# Nanobody mutations at the CutA1 interface

The target is the CutA1 divalent ion tolerance protein from Comamonadaceae.

Target sequence: MPAGADTPNLCVVTTTVGSAQDARRLAQAAVHARLAACVQVETITSHFRWEGAVQEEAEWRLTCKTAPRAAEALLALLDEQHPYALPEMVVQRLQASPAYGQWVDGEVAP

Starting nanobody binder, numbered sequentially along the chain: QVQLQESGGGLVQAGGSLRLSCAASGSTSKPIFSGWYRQAPGKQREFVAISVGKLTYYAGSVKGRFTISRDNAKNTVYLQMNSLEPEDTAVYYCNVFAEFDEYWGQGTQVTVSA

A model of the two together, with the target as the first chain:
């Protein structure tokens, strides 16, 4: 196996919020801070157990594309600005196509 | 609306220190982040430091030598630059983001001589 070819060149950070306004606020902050190259926002329906009962909620999911070196800082910004007491914060380390990975790396500041 | 004014740049010998200031006027919103970038002649603008709430992050080339800080009463963000090297020579730009608006200063020149 070639050395370095299997090293992740992309991190995807996923979080959810309860309003379109919060989704826009966090997405704009992350991109303007150059801690994410791209943030995609989707409307979702969440089913989960909370305080002893199953909940069903409309939410907004943010999928943030960033470089591995910036993932910690991105998580910190999202956590600091997050409206939830216990937000979803999921990090995936992935291999993107070389061109896309290079674009992401070039748009991210840290 | 919001205007950013950098100050504190100048000429300094290697090993010296400078403190940059960025004063914001006209702002009514607490910044989500404040930061510093720099641009050397013929090069792309590069990240130096960012402050998000109580957390700070630095470019690897300046970590341990530079410190970003903020005085909320004066609406001012600072960059303390210690152990300066000739490679730190650049125009330094202040960057502030408040809710949905991004602001940049006009820049202040820092020149580090050998």
């Amino acid at each position: 196996m070639p050395a370095g070819a299997d090293t992740p060149n992309l991190c995807v950070v996923t979080t959810t919020v309860g309003s379109a306004q919060d989704a826009r606020r966090l997405a704009q902050a992350a991109v303007h801070a150059r801690l994410a190259a791209c943030v995609q926002v989707e409307t979702i329906t969440s089913h989960f157990r909370w305080e002893g009962a199953v909940q069903e909620e409309a939410e907004w999911r943010l999928t943030c594309k960033t470089a591995p070196r910036a993932a910690e800082a991105l998580l910190a910004l999202l956590d600091e600005q997050h409206p939830y007491a216990l937000p979803e914060m999921v990090v995936q380390r992935l291999q993107a196509s070389p061109a896309y990975g290079q674009w992401v790396d070039g748009e991210v500041a840290p | 609306q919001v205007q950013l004014q950098e100050s504190g740049g100048g000429l300094v010998q290697a090993g010296g220190s400078l403190r940059l200031s960025c004063a914001a006027s006209g702002s009514t919103s607490k910044p989500i982040f404040s930061g510093w970038y720099r641009q050397a002649p013929g090069k792309q603008r590069e990240f130096v430091a960012i402050s998000v709430g109580k957390l700070t992050y630095y470019a690897g080339s300046v970590k341990g030598r530079f410190t970003i800080s903020r005085d909320n009463a004066k609406n001012t963000v600072y960059l303390q630059m210690n152990s300066l090297e000739p490679e730190d020579t650049a125009v330094y730009y202040c960057n502030v983001f408040a809710e949905f608006d991004e602001y940049w200063g006009q820049g202040t020149q820092v020149t580090v001589s050998a």

All structures and outcomes below are model predictions rather than experimental results.

## CDR2 and CDR3 against the target's helices

In trial 1, V52W+F100Q is predicted to render the binder far less potent than the starting design. Binder V52 in CDR2 originally rests against target L77 and E80, and F100 in CDR3 against target R24, R25 and Q28. The variant cannot be placed reliably, so its contacts are unknown. Tryptophan may overfill the space a valine occupies, while glutamine gives up nonpolar surface.

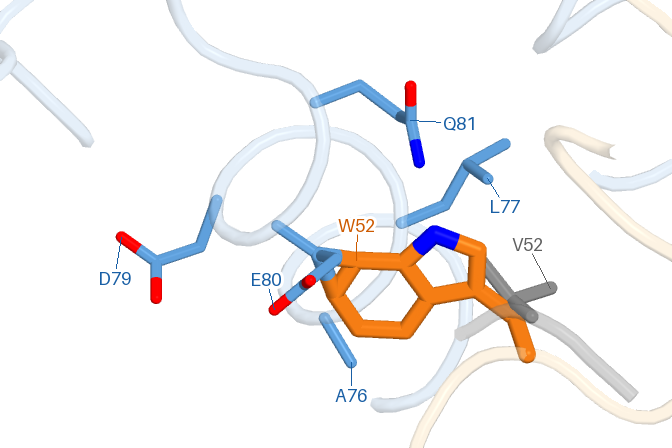
V52W near target L77 and E80, with the old side chain gray, the new one orange and target residues blue. Each close-up shows one of several predicted models, with close polar atoms joined by dashes; the text goes by what most predictions agree on, which may be fewer bonds.

In trial 2, predicted affinity for F100L+E102I is compromised. The mutations remove the binder's ring beside target R24, R25 and Q28 and its CDR3 hydrogen bond from E102 to target H32. Isoleucine cannot make that bond, but with the new binding mode uncertain, the cause remains open.

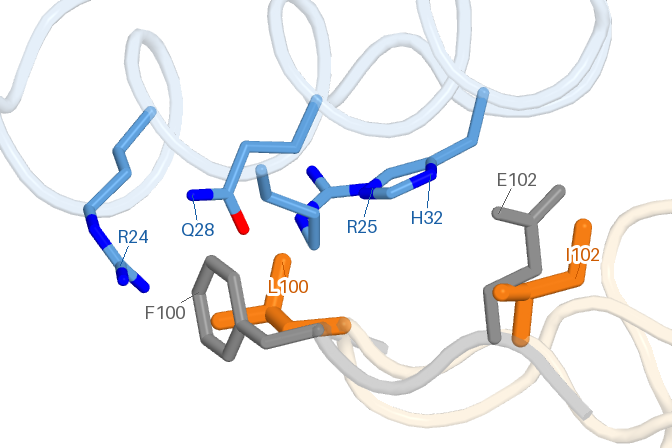
F100L+E102I with target R24, R25, Q28 and H32.

## CDR1 and the flanking aromatic residues

Carrying I32N+L55F in trial 3, the binder is predicted to be far weaker than the running best, still the starting design. Binder I32 in CDR1 lies against target A29 and Q81, and L55 in CDR2 against target A76. No dependable complex emerges. Asparagine may be too polar for a site bordered by an alanine methyl group, and phenylalanine adds bulk.

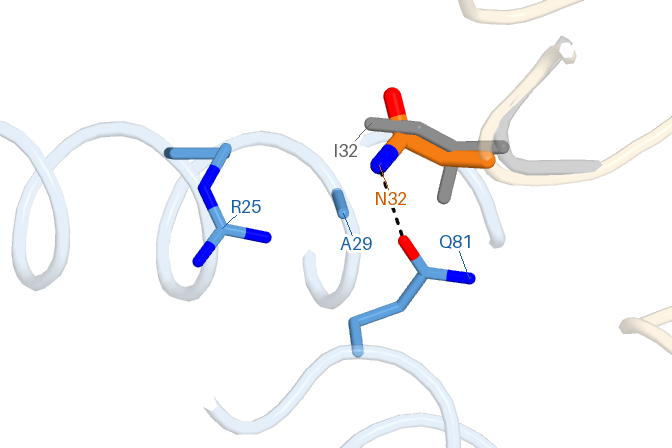
I32N with target R25, A29 and Q81.

In trial 4, I32N+Y57I renders the binder far less potent in the model, again without a settled placement. Binder Y57 in CDR2 had covered target A73 and A76. The recurrence of I32N suggests that this position needs a nonpolar side chain, although neither trial isolates it.

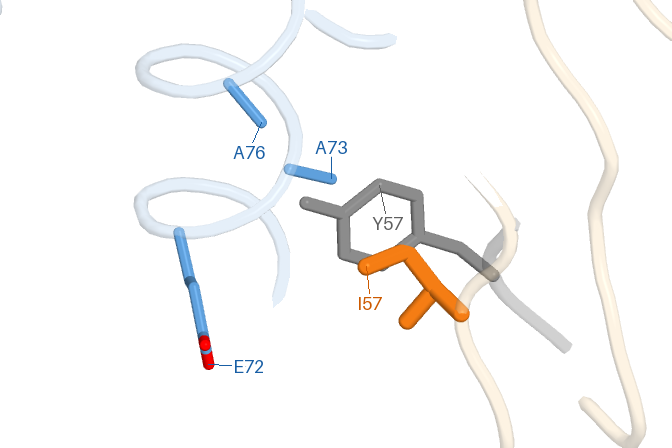
Y57I with target E72, A73 and A76.

In trial 5, computed affinity for F97N+F100I falls sharply, and the model cannot dock the variant with confidence. Binder F97 in CDR3 had spanned target Q28, A29 and H32, next to the F100 site. A small amide would cover that stretch of helix poorly, but both rings are removed together, so their contributions cannot be separated here.

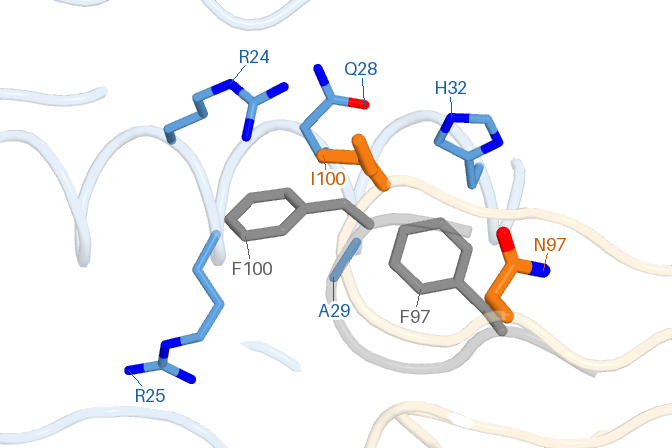
F97N+F100I, laid onto the earlier design's pose, with target R24, R25, Q28, A29 and H32.

## The CDR2 surface and the length of CDR3

Carrying G53A+Y57L in trial 6, the binder is predicted to be stronger, and it becomes the running best. In CDR2, G53 only grazes target E80, whereas A53 sits against both A76 and E80. Binder L57 keeps target A73 but relinquishes A76. Elsewhere, binder K30 gains a salt bridge to target E80, V52 reaches target L35, and L55 reaches target E72. An added methyl group and a smaller neighbor may together let the loop settle closer to this alanine-rich helix.

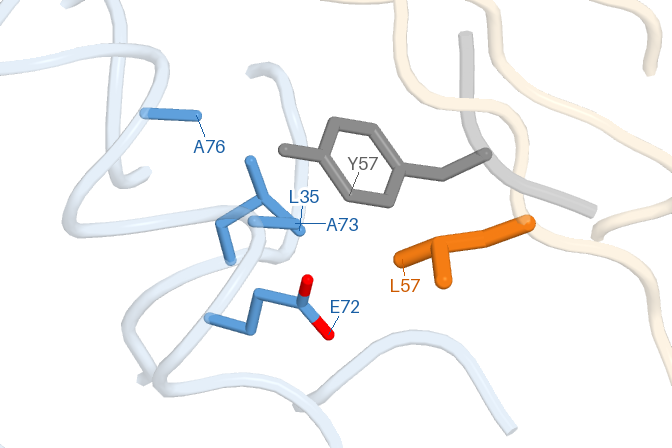
Y57L with target L35, E72, A73 and A76.

In trial 7, F97V+E99D is predicted to render the binder far less potent than the new running best. Both CDR3 side chains shorten, and no reliable arrangement is found. Valine may fail to span target Q28, A29 and H32 as F97 does. Aspartate keeps the charge of binder E99 but may fall short of its partner, target R25.

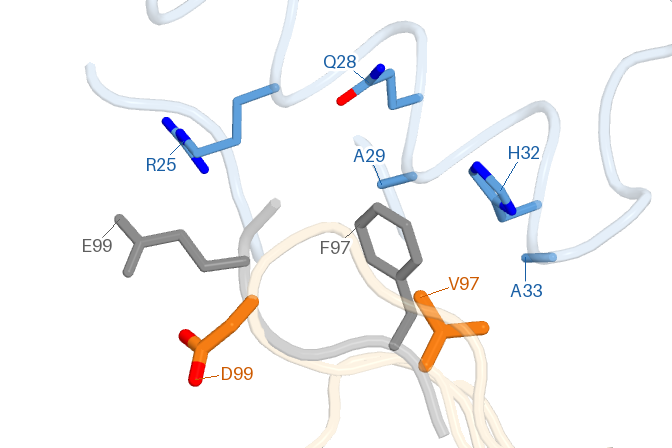
F97V+E99D with target R25, Q28, A29, H32 and A33.

In trial 8, predicted affinity for I50Y+A53M is severely compromised. In CDR2, I50 had touched target A33, and A53 had fitted against target A76 and E80. The variant's position is unresolved, but both replacements are larger, so crowding is a plausible explanation.

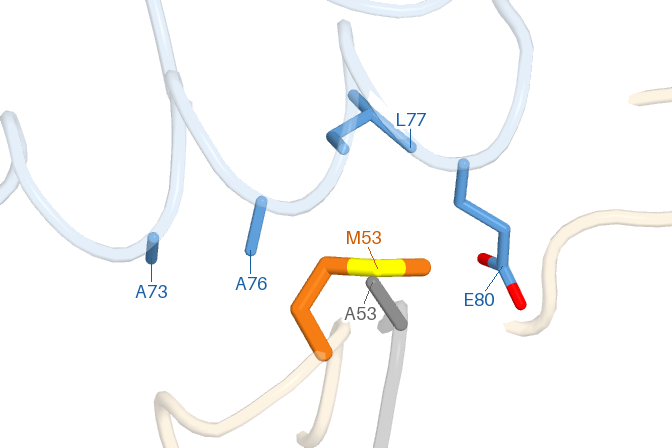
A53M with target A73, A76, L77 and E80.

Carrying T56N+F100I in trial 9, the binder is expected to be stronger, and both mutations are retained. Binder position 56 in CDR2 makes no persistent target contact before or after. F100, by now against target Q21 and R25, gives way to an isoleucine touching only R25, and binder E99 loses its contact with R25. These contacts do not explain the gain. They do show that position 100 needs no ring, which points toward F97N as the likelier problem in trial 5.

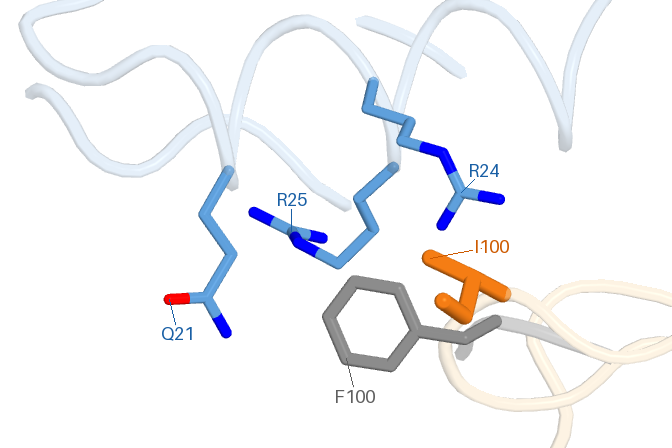
F100I with target Q21, R24 and R25.

In trial 10, I50L+E102L renders the binder more potent by prediction, giving a new running best. Binder residue 50 switches from target A33 to L35, making a leucine-to-leucine contact. L102 stays against target H32 without the glutamate's hydrogen bond. Binder I100 gains target Q28, while framework Y37 loses target R34. Better nonpolar fit may underlie the gain, though neither mutation can be credited alone. The hydrogen bond appears dispensable, so its loss is a doubtful explanation for trial 2.

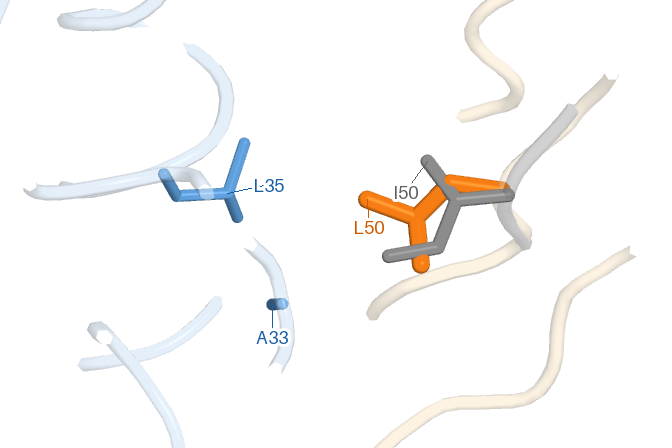
I50L with target A33 and L35.

## The patch around target A29, H32 and A33, and adjoining CDR2

In trial 11, modelled affinity for F33V+F97Y drops steeply, with no trustworthy complex. Binder F33 in CDR1 had covered target A29, H32 and A33, sharing A29 and H32 with F97. Valine removes much of that cover, while tyrosine adds a hydroxyl that may lack room or a partner.

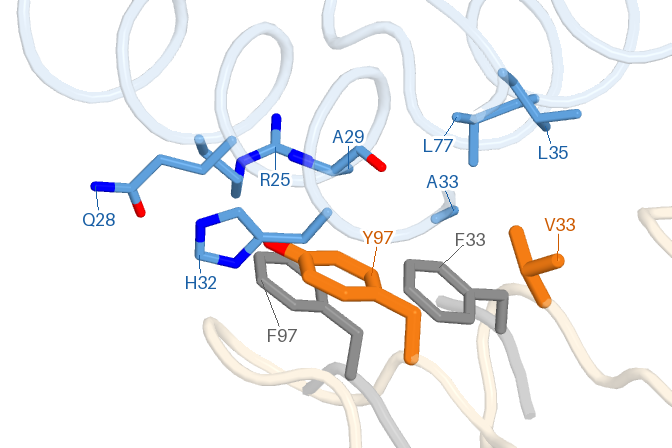
F33V+F97Y with target R25, Q28, A29, H32, A33, L35 and L77.

Carrying I32L+F33A in trial 12, the binder is predicted to be far weaker than the running best, and its placement is uncertain. Binder I32 had bridged target A29, L77 and Q81, and leucine keeps its size but alters its branching. Alanine at binder position 33 probably leaves a gap over target A29, H32 and A33.

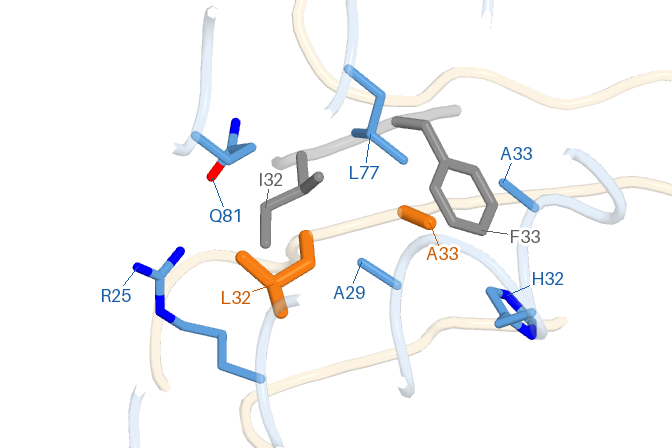
I32L+F33A with target R25, A29, H32, A33, L77 and Q81.

In trial 13, I32V+A53P is predicted to render the binder less potent. Binder V32 keeps target L77 and Q81 but no longer reaches A29, and P53 keeps target E80 but loses A76. Binder V52 gains target A73, which apparently does not compensate. Valine's shorter reach and proline's constraint on the CDR2 backbone could each loosen the fit.

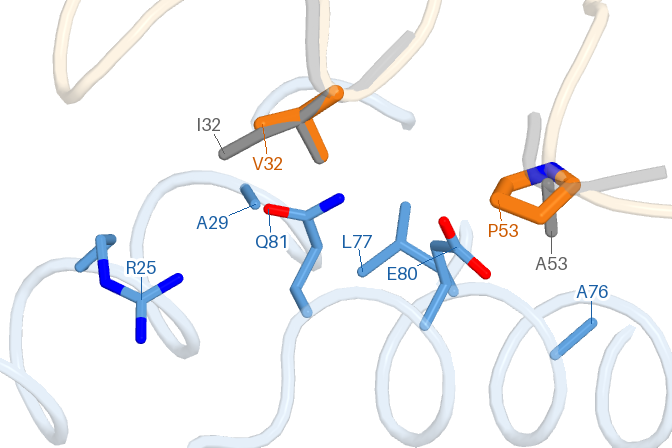
I32V+A53P with target R25, A29, A76, L77, E80 and Q81.

In trial 14, predicted affinity for L50E+F97P is heavily compromised, and no binding mode stands out. Glutamate puts a charge where binder L50 had met the hydrophobic target L35. Proline removes the ring from target Q28, A29 and H32 and may distort CDR3.

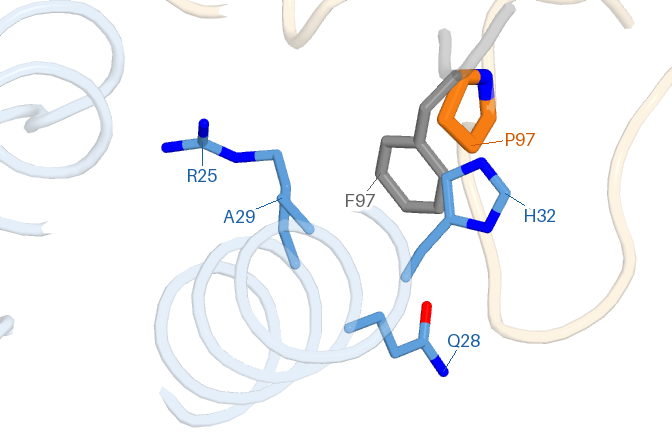
F97P with target R25, Q28, A29 and H32.

Carrying F33V+L102H in trial 15, the binder is expected to be far weaker, again lacking a credible placement. Histidine makes the binder's contact with target H32 more polar. However, the polar E102 also supports a modelled complex, so suspicion falls more on losing F33 over target A29, H32 and A33.

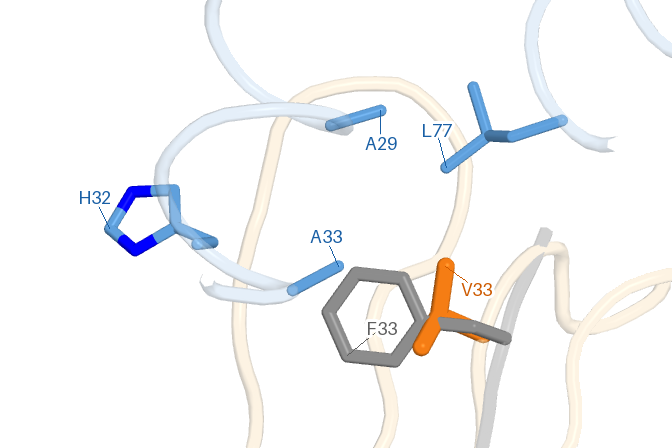
F33V, laid onto the earlier design's pose, with target A29, H32, A33 and L77.

In trial 16, L50I+L55F renders the binder less potent in the prediction. Binder residue 50 returns from target L35 to A33, while F55 touches the same target E72, A73 and A76 as L55. Framework F47 gains target R34, but binder I32 loses target L77, A53 loses E80, and L57 loses A73. The larger ring may hold the binder off this helix, though the reversion at position 50 could also contribute.

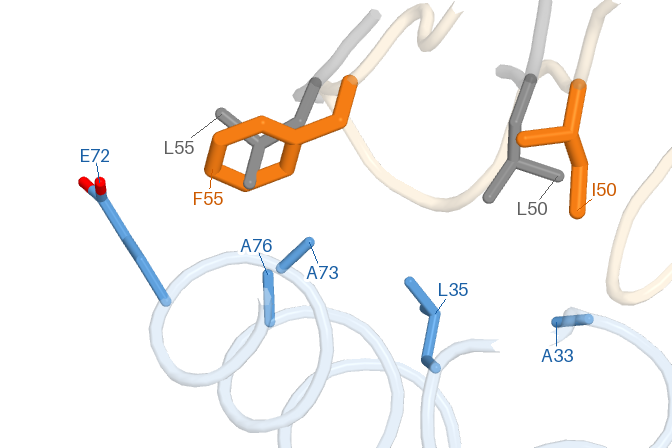
L50I+L55F with target A33, L35, E72, A73 and A76.

In trial 17, computed affinity for F33V+F97L is greatly reduced, and the binder shifts on the target. V33 only brushes target A33, L35 and L77, where F33 had covered A29, H32 and A33. L97 retains target A29 and H32 but loses Q28. Binder Y37 gains target A109 and V52 gains A73 and A76, yet I32 loses target A29 and L77, and L50 loses L35. The paired rings thus appear to hold the surrounding contacts in register.

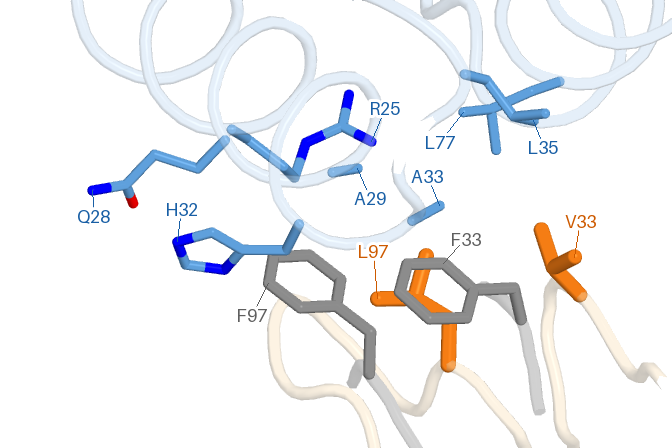
F33V+F97L with target R25, Q28, A29, H32, A33, L35 and L77.

## The interface as a whole

The best design overall comes from trial 10 and carries I50L+G53A+T56N+Y57L+F100I+E102L. It is predicted to bind far better than the starting design, with a confidently modelled interface.

Final sequence: QVQLQESGGGLVQAGGSLRLSCAASGSTSKPIFSGWYRQAPGKQREFVALSVAKLNLYAGSVKGRFTISRDNAKNTVYLQMNSLEPEDTAVYYCNVFAEIDLYWGQGTQVTVSA

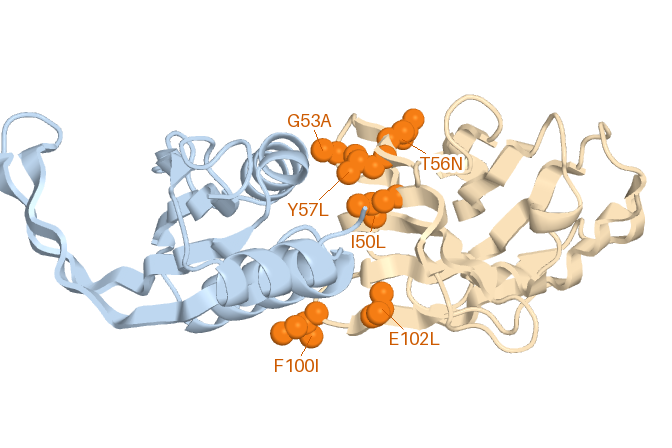
The whole final complex, with the target pale blue, the binder pale orange and side chains that differ from the start as orange spheres.

The predictions favor a largely nonpolar binder surface against this target's helices, although mutations are always paired and single-position preferences remain inferences. At its center, binder F33 and F97 cover target Q28, A29, H32 and A33, and every variant replacing either is predicted to bind far worse. Beside them, binder I32 has the length to link target A29 with L77 and Q81.

In CDR2, the predictions favor compact aliphatic side chains: L50 and V52 against target L35, with V52 also on L77; A53 against target A76 and E80; and L55 and L57 along target E72, A73 and A76. At the edges, binder I100 lies along target R24, R25 and Q28, L102 meets target H32, and framework F47 rests against target A109 and P110. Neither a ring at binder position 100 nor a hydrogen bond from 102 appears necessary.

The predictions argue against replacing either central phenylalanine, making binder position 32 shorter or polar, adding bulk at 50, 52, 53 or 55, placing a charge at 50, and introducing proline at 53 or 97.